User: A proline sits where a loop runs into a helix on my target, a DUF4262 domain-containing protein from the Bacillus cereus group. How does this nanobody meet it?

Target: MESFKQEQELRKKASLETFGWYTDVAEPIDVEQGILNMHTVGVEQTYKHKDFQIVVYMPPNLAHIFFSMLVERVKNGETIEVNKRYDDILENYDVYFVERTENGRNVLRMILPDKKGNFPEDEGYDPAFCNQLHEELLH

Starting nanobody: QVQLQESGGGLVQAGGSLRLSCAASGSTVSSGAVTWYRQAPGKQREWVATMLLGFLLFYASSVEGRFTLSRDNAKNTVYLQMNSLKPEDTAVYYCNLIEGPTFYWGQGTQVTVSS

Structure prediction before any mutation:
């Protein structure tokens, strides 16, 4: 347990030094509601752009693919905007981003649609999906 | 208790097809992320494809256009249709289910593609 944690910290440090950012799989925001916490670390320091977050269940490999696409756009000078719909991140669907506070820092959370293309604020959104708009109450 | 049972592996000639099945019990395949991984001898486990939330489909570039995910809700099963198989597709294929913070794994099914 201790050597595994030390190995993880060394890997994160090396990735930050080599690439300027990394993907972190953190403790779930809400275990009972299934609200996960996968996010970038280092994007704000390296590129002066908010770090990204995904809270929908997915394998870390897939989350890293999304983060890599987003960071590449940021490296090319794009600013990812809050509440703007992007039709070029998912095939056949839009996504958008909201600002959220995670452990005292602001991140951009990517919001996915349901299978009808509805978002959580839309009438008809499937209530069986994760409450992606969950806001952590500050202390 | 959630359990995953993979099936459909076997020996096939290059250019052939196989359909893998991942049947779940104790959970619903449409409520989480169902992922296929593969591992060839002496290599690291490789992500192959994910069905997210029952409708969003993602594929590794090495299999895109050849492999197709689908599901049958009545059987609570996710399928991986593998077409145009190549010798480099030879591996043990694993089904994984992510439901909330918990990961569930199947036992694996061997796929062998002869040249």
């Amino acid at each position: 347990m201790e050597s595994f944690k030390q190995e993880q910290e060394l890997r994160k440090k090396a990735s930050l030094e080599t690439f300027g950012w990394y993907t972190d799989v953190a403790e779930p925001i809400d275990v009972e509601q299934g609200i996960l916490n996968m996010h970038t670390v280092g994007v704000e320091q390296t590129y002066k752009h908010k770090d990204f977050q995904i809270v929908v269940y997915m394998p870390p490999n897939l989350a890293h693919i999304f983060f890599s696409m987003l960071v590449e756009r940021v490296k090319n000078g794009e600013t990812i905007e809050v509440n703007k719909r992007y039709d070029d991140i998912l095939e056949n669907y839009d996504v958008y981003f909201v600002e959220r506070t995670e452990n005292g820092r602001n991140v951009l959370r990517m919001i996915l649609p349901d299978k009808k293309g509805n978002f959580p604020e839309d009438e008809g959104y499937d209530p069986a999906f994760c409450n992606q708009l969950h806001e952590e109450l500050l202390h | 208790q959630v359990q995953l049972q993979e099936s459909g592996g076997g020996l096939v000639q290059a250019g052939g097809s196989l359909r893998l099945s991942c049947a779940a019990s104790g959970s619903t395949v449409s409520s989480g992320a169902v992922t296929w991984y593969r591992q060839a001898p002496g290599k690291q486990r490789e992500w192959v494809a994910t069905m997210l939330l029952g409708f969003l489909l993602f594929y590794a570039s090495s299999v895109e256009g050849r492999f197709t995910l689908s599901r049958d809700n009545a059987k609570n099963t996710v399928y991986l249709q593998m077409n145009s198989l190549k010798p480099e597709d030879t591996a043990v294929y694993y089904c994984n289910l992510i439901e909330g913070p918990t990961f569930y794994w199947g036992q694996g099914t061997q796929v062998t593609v002869s040249s």

Reply: That proline, target P59, lies against binder T35, T50 and I98. Nearby, the binder's CDR2 loop covers target M58, L62, F66, L90 and Y93. Numbering is sequential along each chain, not by an antibody scheme. All structures and outcomes here are computed, with nothing measured in a lab.

User: What does I98->E do?

Reply: Binder I98, in CDR3, rests on target M58 and P59. The edit is predicted to destabilize the complex, so the start remains the working design. The variant has no reliable placement, perhaps because a charge replaces a nonpolar contact.

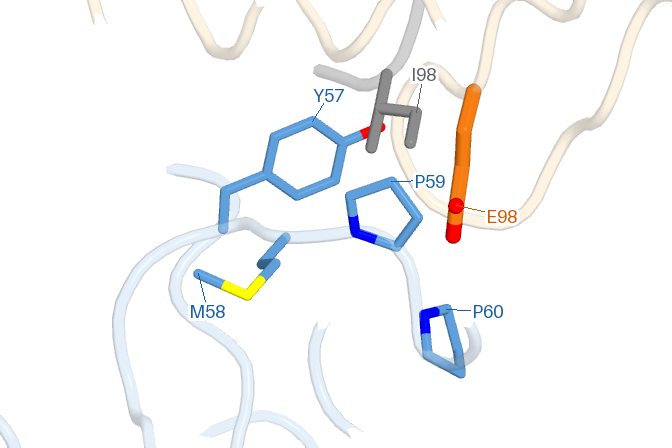
I98->E near target M58 and P59, with the old side chain gray, the new one orange and target residues blue. Here and below, any dashes link polar atoms that lie close in one sampled model; only those that persist from model to model count as bonds in the text.

User: What about L52->Y, F58->I and I98->E together?

Reply: In CDR2, L52 touches target V56 and M58, and F58 touches target L62, F66 and L90; I98 is as before. This combination is predicted to stabilize the complex and becomes the working design.

The binder shifts. Its Y52 hydrogen-bonds to the backbone of target Y57 and lies against M58, P59 and L62. Binder I58 keeps target F66 and L90, E98 meets target P59 and N61, and L57 gains a backbone-to-backbone hydrogen bond with target E91. Since I98->E alone is unfavorable, the CDR2 edits probably create a setting that suits glutamate, though their shares cannot be separated.

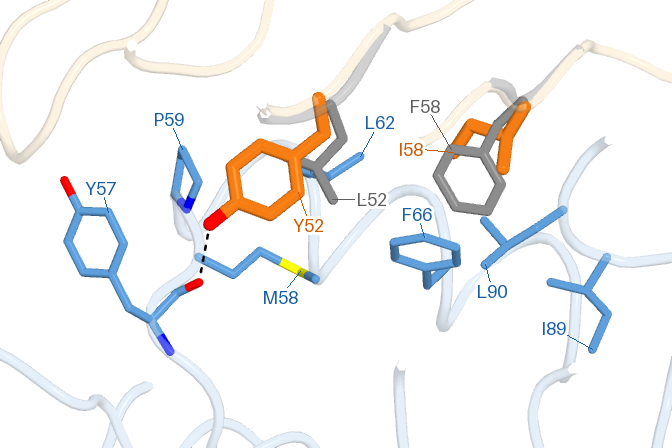
L52->Y and F58->I near target Y57, P59, F66 and L90, with the old binder overlaid on the new pose.

User: And Y52->I?

Reply: Binder Y52 bonds to the target Y57 backbone and covers M58, P59 and L62. Isoleucine is predicted to destabilize the complex greatly, so tyrosine stays. No dependable pose emerges, plausibly because isoleucine lacks both the hydroxyl and the ring's reach.

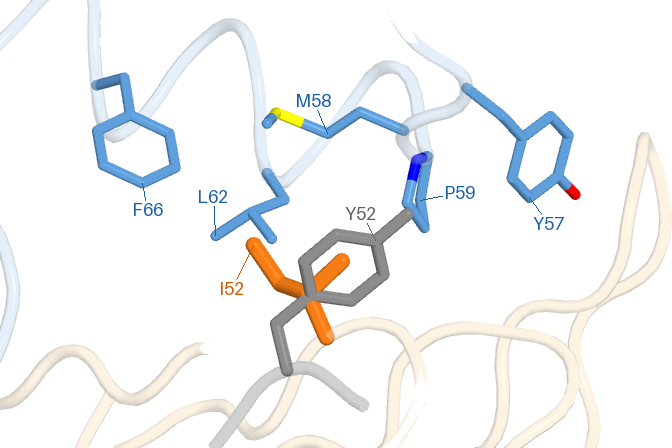
Y52->I beside target Y57, M58, P59 and L62.

User: How does F55->W fare?

Reply: Binder F55, in CDR2, contacts target Y93, D114 and K115. Tryptophan is predicted to stabilize the complex and is carried forward. It keeps those partners and adds target F129, suggesting that the larger ring fills this space better. Elsewhere, binder L56 gains target F66, I58 gains target I65, and F103 gains target N61.

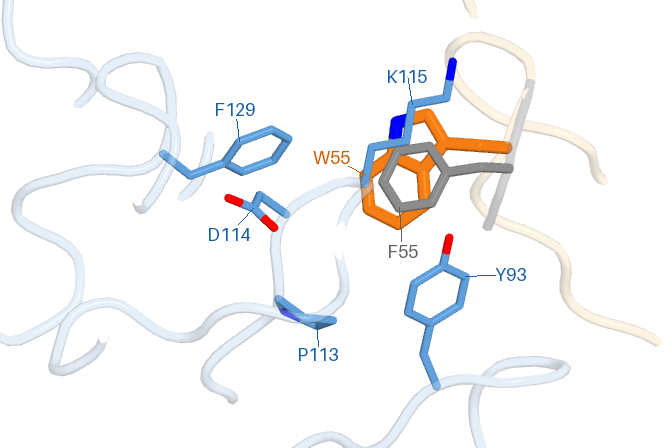
F55->W among target Y93, D114, K115 and F129.

User: What happens with L56->N, E98->Y and G100->F?

Reply: Binder L56, in CDR2, touches target F66 and L90. E98 contacts target P59 and N61, hydrogen-bonding to the N61 backbone, while G100 in CDR3 grazes target Y57 and P60. The variant is predicted to destabilize the complex severely and is dropped. Its placement is uncertain; lost nonpolar contact, a lost hydrogen bond or crowding could each contribute.

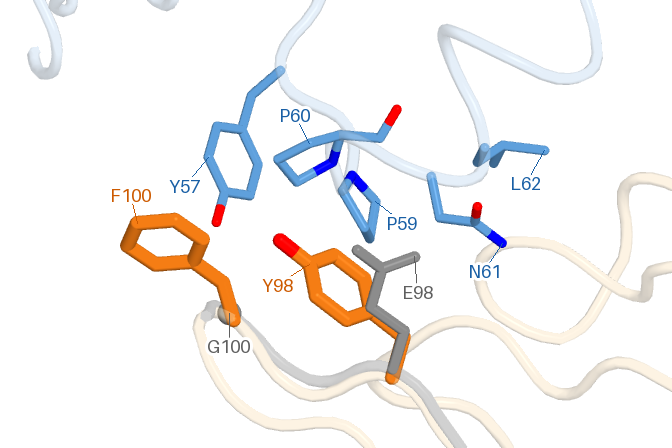
E98->Y and G100->F near target Y57, P59, P60 and N61, overlaid on the earlier pose.

User: And T50->I, W55->F and E98->T?

Reply: Binder T50, in CDR2, touches target L62, W55 sits in the target's Y93 patch, and E98 holds the target N61 backbone. Together the edits are predicted to destabilize the complex greatly, and none is kept. There is no trustworthy pose. Undoing the tryptophan gain probably costs something, but the other edits may too.

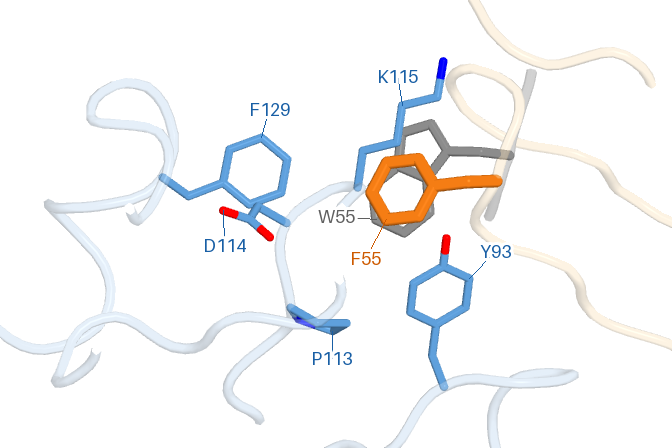
W55->F beside target Y93, K115 and F129.

User: What does I58->W do?

Reply: Binder I58 nestles among target I65, F66, M69 and L90. Tryptophan here is predicted to destabilize the complex sharply, so I58 remains. The binder finds no clear position, possibly because the double ring is too bulky for this nonpolar patch.

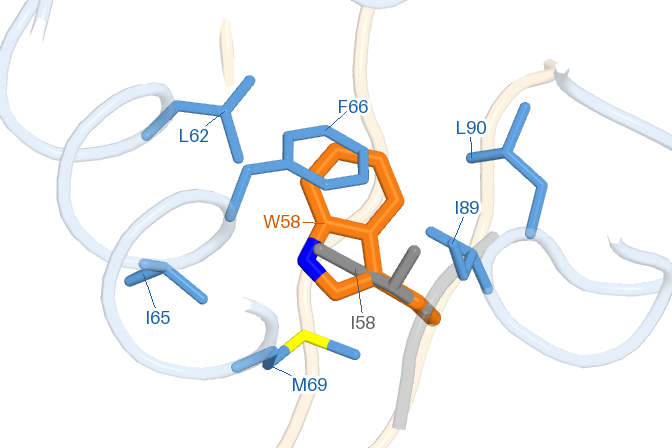
I58->W among target I65, F66, M69 and L90.

User: How about Y52->K?

Reply: Binder Y52 still spans target M58, P59 and L62 and bonds to the Y57 backbone. Lysine is predicted to destabilize the complex greatly and is rejected. Its contacts cannot be read reliably. It can donate hydrogen bonds, but a flexible, charged chain is probably a poor substitute for a ring on this surface.

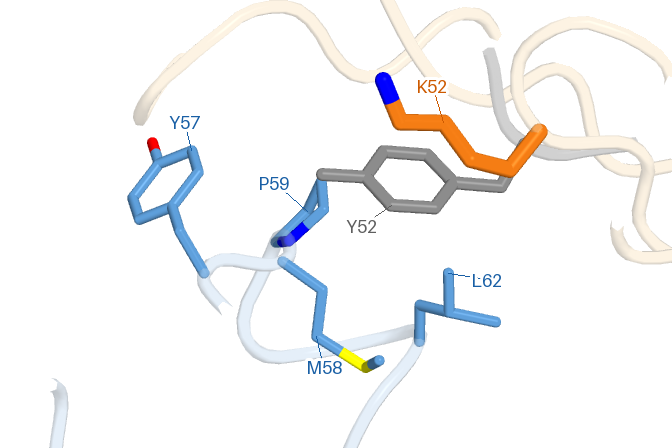
Y52->K near target Y57, M58, P59 and L62, overlaid on the earlier pose.

User: And Y52->I again, now with W55 present?

Reply: The tyrosine has the same partners, target Y57, M58, P59 and L62. Once more, isoleucine is predicted to destabilize the complex greatly, and Y52 stays. The pose is again unsettled, so binder W55 apparently cannot make up for the loss.

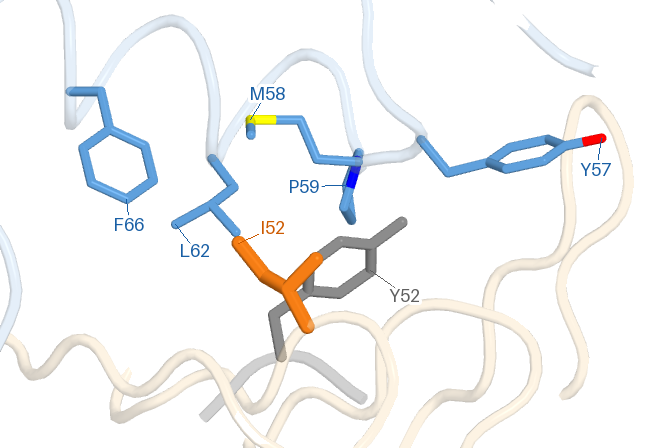
Y52->I near target Y57, P59, L62 and F66.

User: What about I58->F?

Reply: Binder I58 contacts target I65, F66, M69 and L90. Restoring the original phenylalanine is predicted to destabilize the complex strongly, leaving the working design unchanged. The ring keeps those partners and adds target L62, while binder L56 loses target F66. The ring may displace its neighbor, but the contacts do not explain so large a drop.

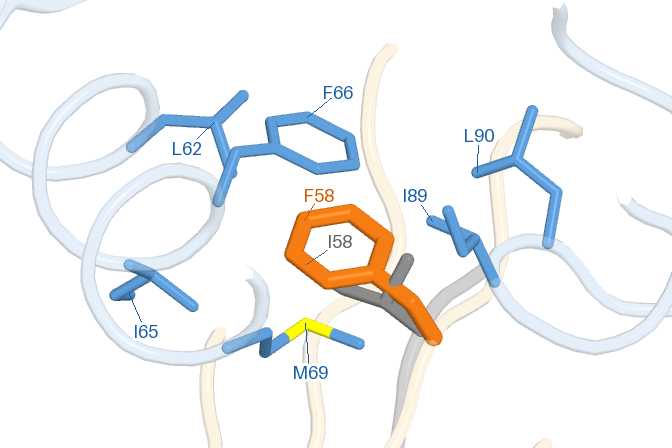
I58->F among target L62, I65, F66, M69 and L90.

User: What does E98->Q change?

Reply: Binder E98 lies against target P59 and N61 and bonds to the N61 backbone. Though similar in shape, glutamine is predicted to destabilize the complex greatly and is not kept. No firm pose results. Target N61 is near the start of a helix, where free backbone NH groups often welcome a negative charge, so the carboxylate itself may matter.

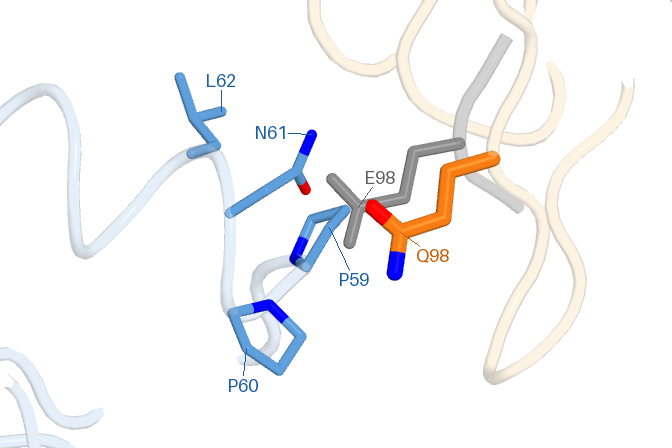
E98->Q beside target P59, P60 and N61.

User: And E98->V?

Reply: This replaces the same glutamate at target P59 and N61. Valine is also predicted to destabilize the complex severely, so E98 stays. The variant cannot be placed with confidence, consistent with a short nonpolar side chain being unable to accept that hydrogen bond.

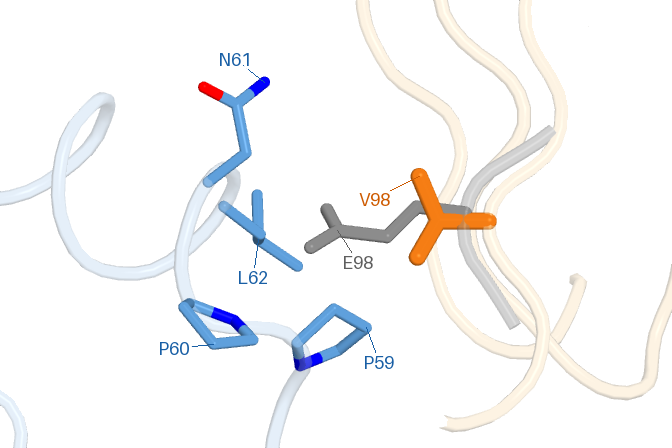
E98->V near target P59 and N61, overlaid on the earlier pose.

User: How does L56->M fare?

Reply: Binder L56 rests on target F66 and L90. Methionine is predicted to stabilize the complex and joins the working design. It retains both and reaches target L112, probably because its longer, unbranched chain extends further into the nonpolar patch.

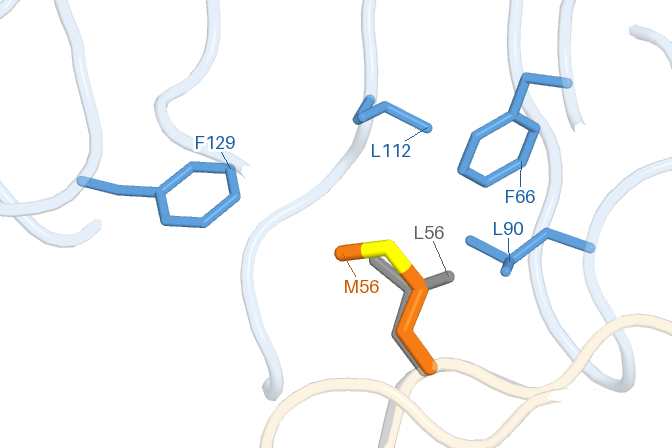
L56->M among target F66, L90 and L112.

User: What about A33->L, W55->V and I58->E?

Reply: Binder A33, in CDR1, only brushes target P59 and L62. W55 covers the target's Y93 patch, and I58 meets target I65, F66, M69 and L90. The set is predicted to destabilize the complex greatly and is discarded. With no reliable pose, crowding at 33, lost ring surface at 55 and buried charge at 58 all remain possible causes.

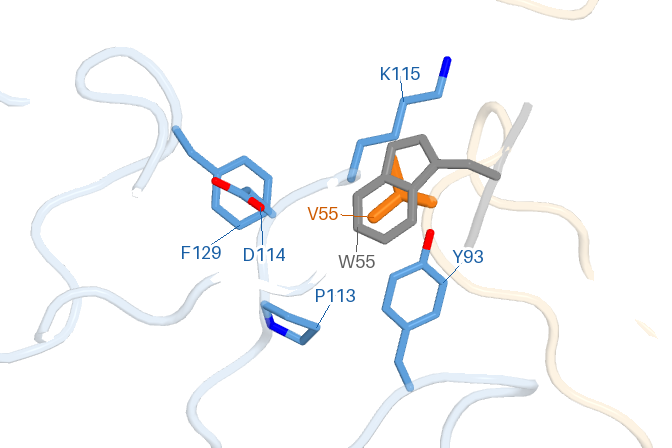
W55->V near target Y93, K115 and F129, overlaid on the earlier pose.

User: And Y52->I, W55->Y and E98->L?

Reply: Binder Y52 and E98 bond to the target backbone at Y57 and N61, while W55 touches target Y93, D114, K115 and F129. These edits are predicted to destabilize the complex strongly, so the working design stands.

The binder moves. Its Y55 keeps the tryptophan's partners and hydrogen-bonds with target Y93 and P113, but I52 and L98 touch only target M58. The bonds to the target backbone at Y57, N61 and E91 disappear, which likely outweighs the gains.

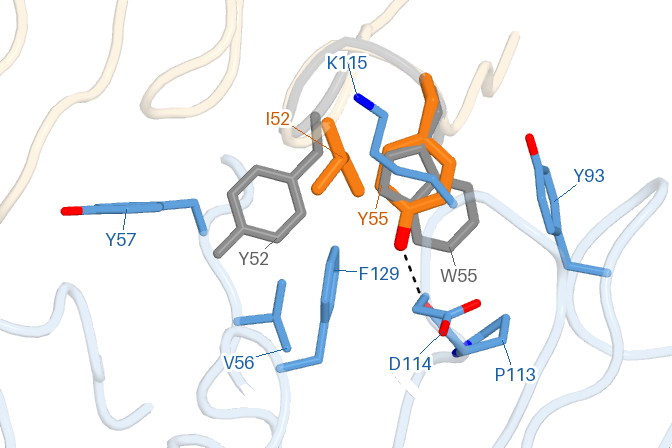
W55->Y and Y52->I near target Y57, Y93 and P113, with the old binder overlaid on the new pose.

User: What do M56->L, I58->F and E98->I do?

Reply: Binder M56 touches target F66, L90 and L112, I58 sits beside it on the same patch, and E98 meets target P59 and N61. This variant is predicted to destabilize the complex greatly and is set aside. L56 keeps only target L90, F58 adds target L62, and I98 keeps only target P59. Binder Y37 also loses a hydrogen bond to target N61. Earlier single edits suggest all three positions could contribute.

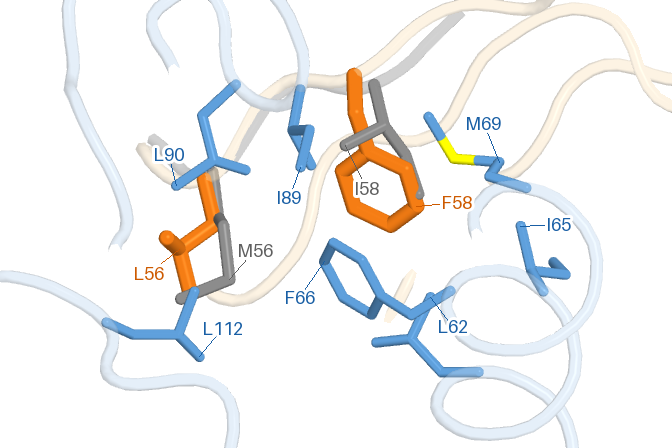
I58->F and M56->L among target L62, F66, L90 and L112.

User: How about L57->K with F103->E?

Reply: Binder L57, in CDR2, touches target E91 and pairs with its backbone; F103, in CDR3, rests on target N61. The pair is predicted to stabilize the complex, and both edits are kept. K57 preserves the backbone bond and adds a salt bridge to target E91, while E103 hardly reaches target N61. That asparagine gains another hydrogen bond from binder E98 and loses the one from binder Y37. The salt bridge is a plausible cause, but neither edit appears alone.

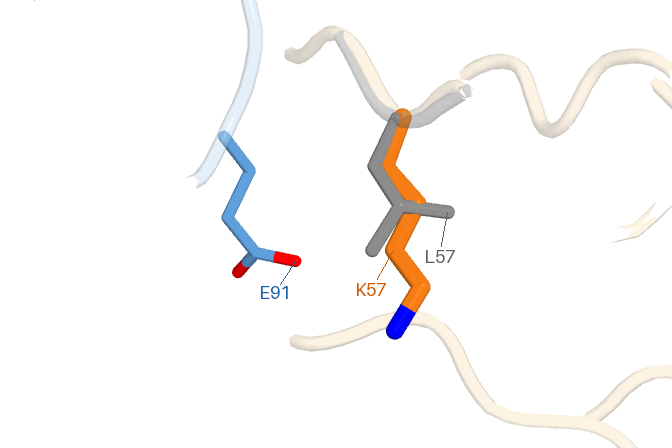
L57->K beside target E91.

User: And A33->G, I58->G and E98->D?

Reply: Binder A33 skims target P59 and L62, I58 fills the patch around target F66, and E98 hydrogen-bonds to target N61. Shortening all three is predicted to destabilize the complex greatly, so none is adopted. G33 and D98 make no lasting contact, G58 merely grazes target L62, and binder T50 loses that leucine. Lost reach is the likely problem, as aspartate keeps the charge but not the bonds.

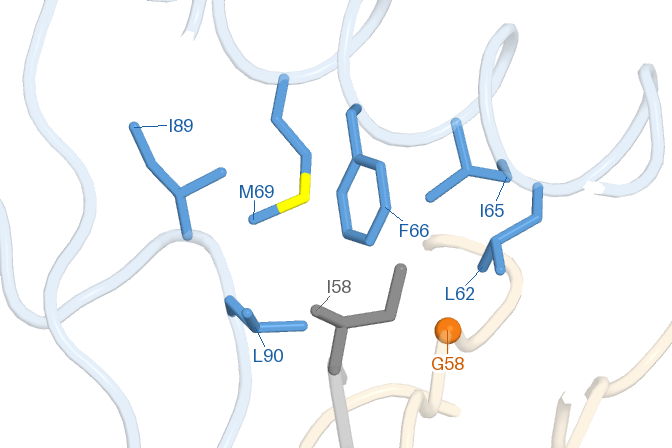
I58->G among target L62, I65, F66, M69 and L90.

User: Which design is best overall?

Reply: The one carrying L52->Y, F55->W, L56->M, L57->K, F58->I, I98->E and F103->E. Relative to the start, these edits are predicted to stabilize the complex greatly.

Final nanobody: QVQLQESGGGLVQAGGSLRLSCAASGSTVSSGAVTWYRQAPGKQREWVATMYLGWMKIYASSVEGRFTLSRDNAKNTVYLQMNSLKPEDTAVYYCNLEEGPTEYWGQGTQVTVSS

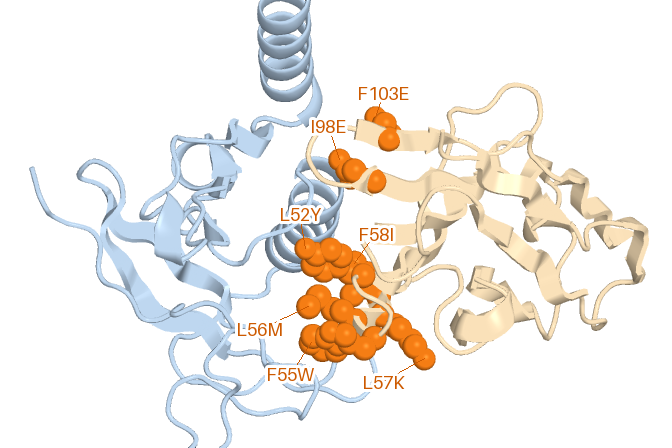
The whole final complex, with the target pale blue, the binder pale orange and side chains that differ from the start as orange spheres.

User: So what does this target want from a binder?

Reply: The predictions favor a fitted nonpolar center with polar anchors around it. On either side of target P59, they favor tyrosine at binder 52, bonding to the target Y57 backbone, and glutamate at binder 98, bonding to target N61. That glutamate is favored only once Y52 and I58 are present.

For the patch around target F66 and L90, they favor methionine at binder 56 and isoleucine at 58, with framework W47 covering target I65 and M69. Tryptophan at binder 55 suits target Y93, D114 and K115. The added contacts with target F129 and L112 are absent from the final model, so they are tentative explanations. Target E91 pairs with binder K57 and hydrogen-bonds to binder Y59, though lysine's benefit cannot be separated from that of E103.

The predictions disfavor isoleucine or lysine at binder 52, aromatic rings at 58 in this pose, and neutral replacements for E98, even glutamine. Combinations that shrink several interface side chains or give up the bonds to the target backbone are also expected to weaken the complex.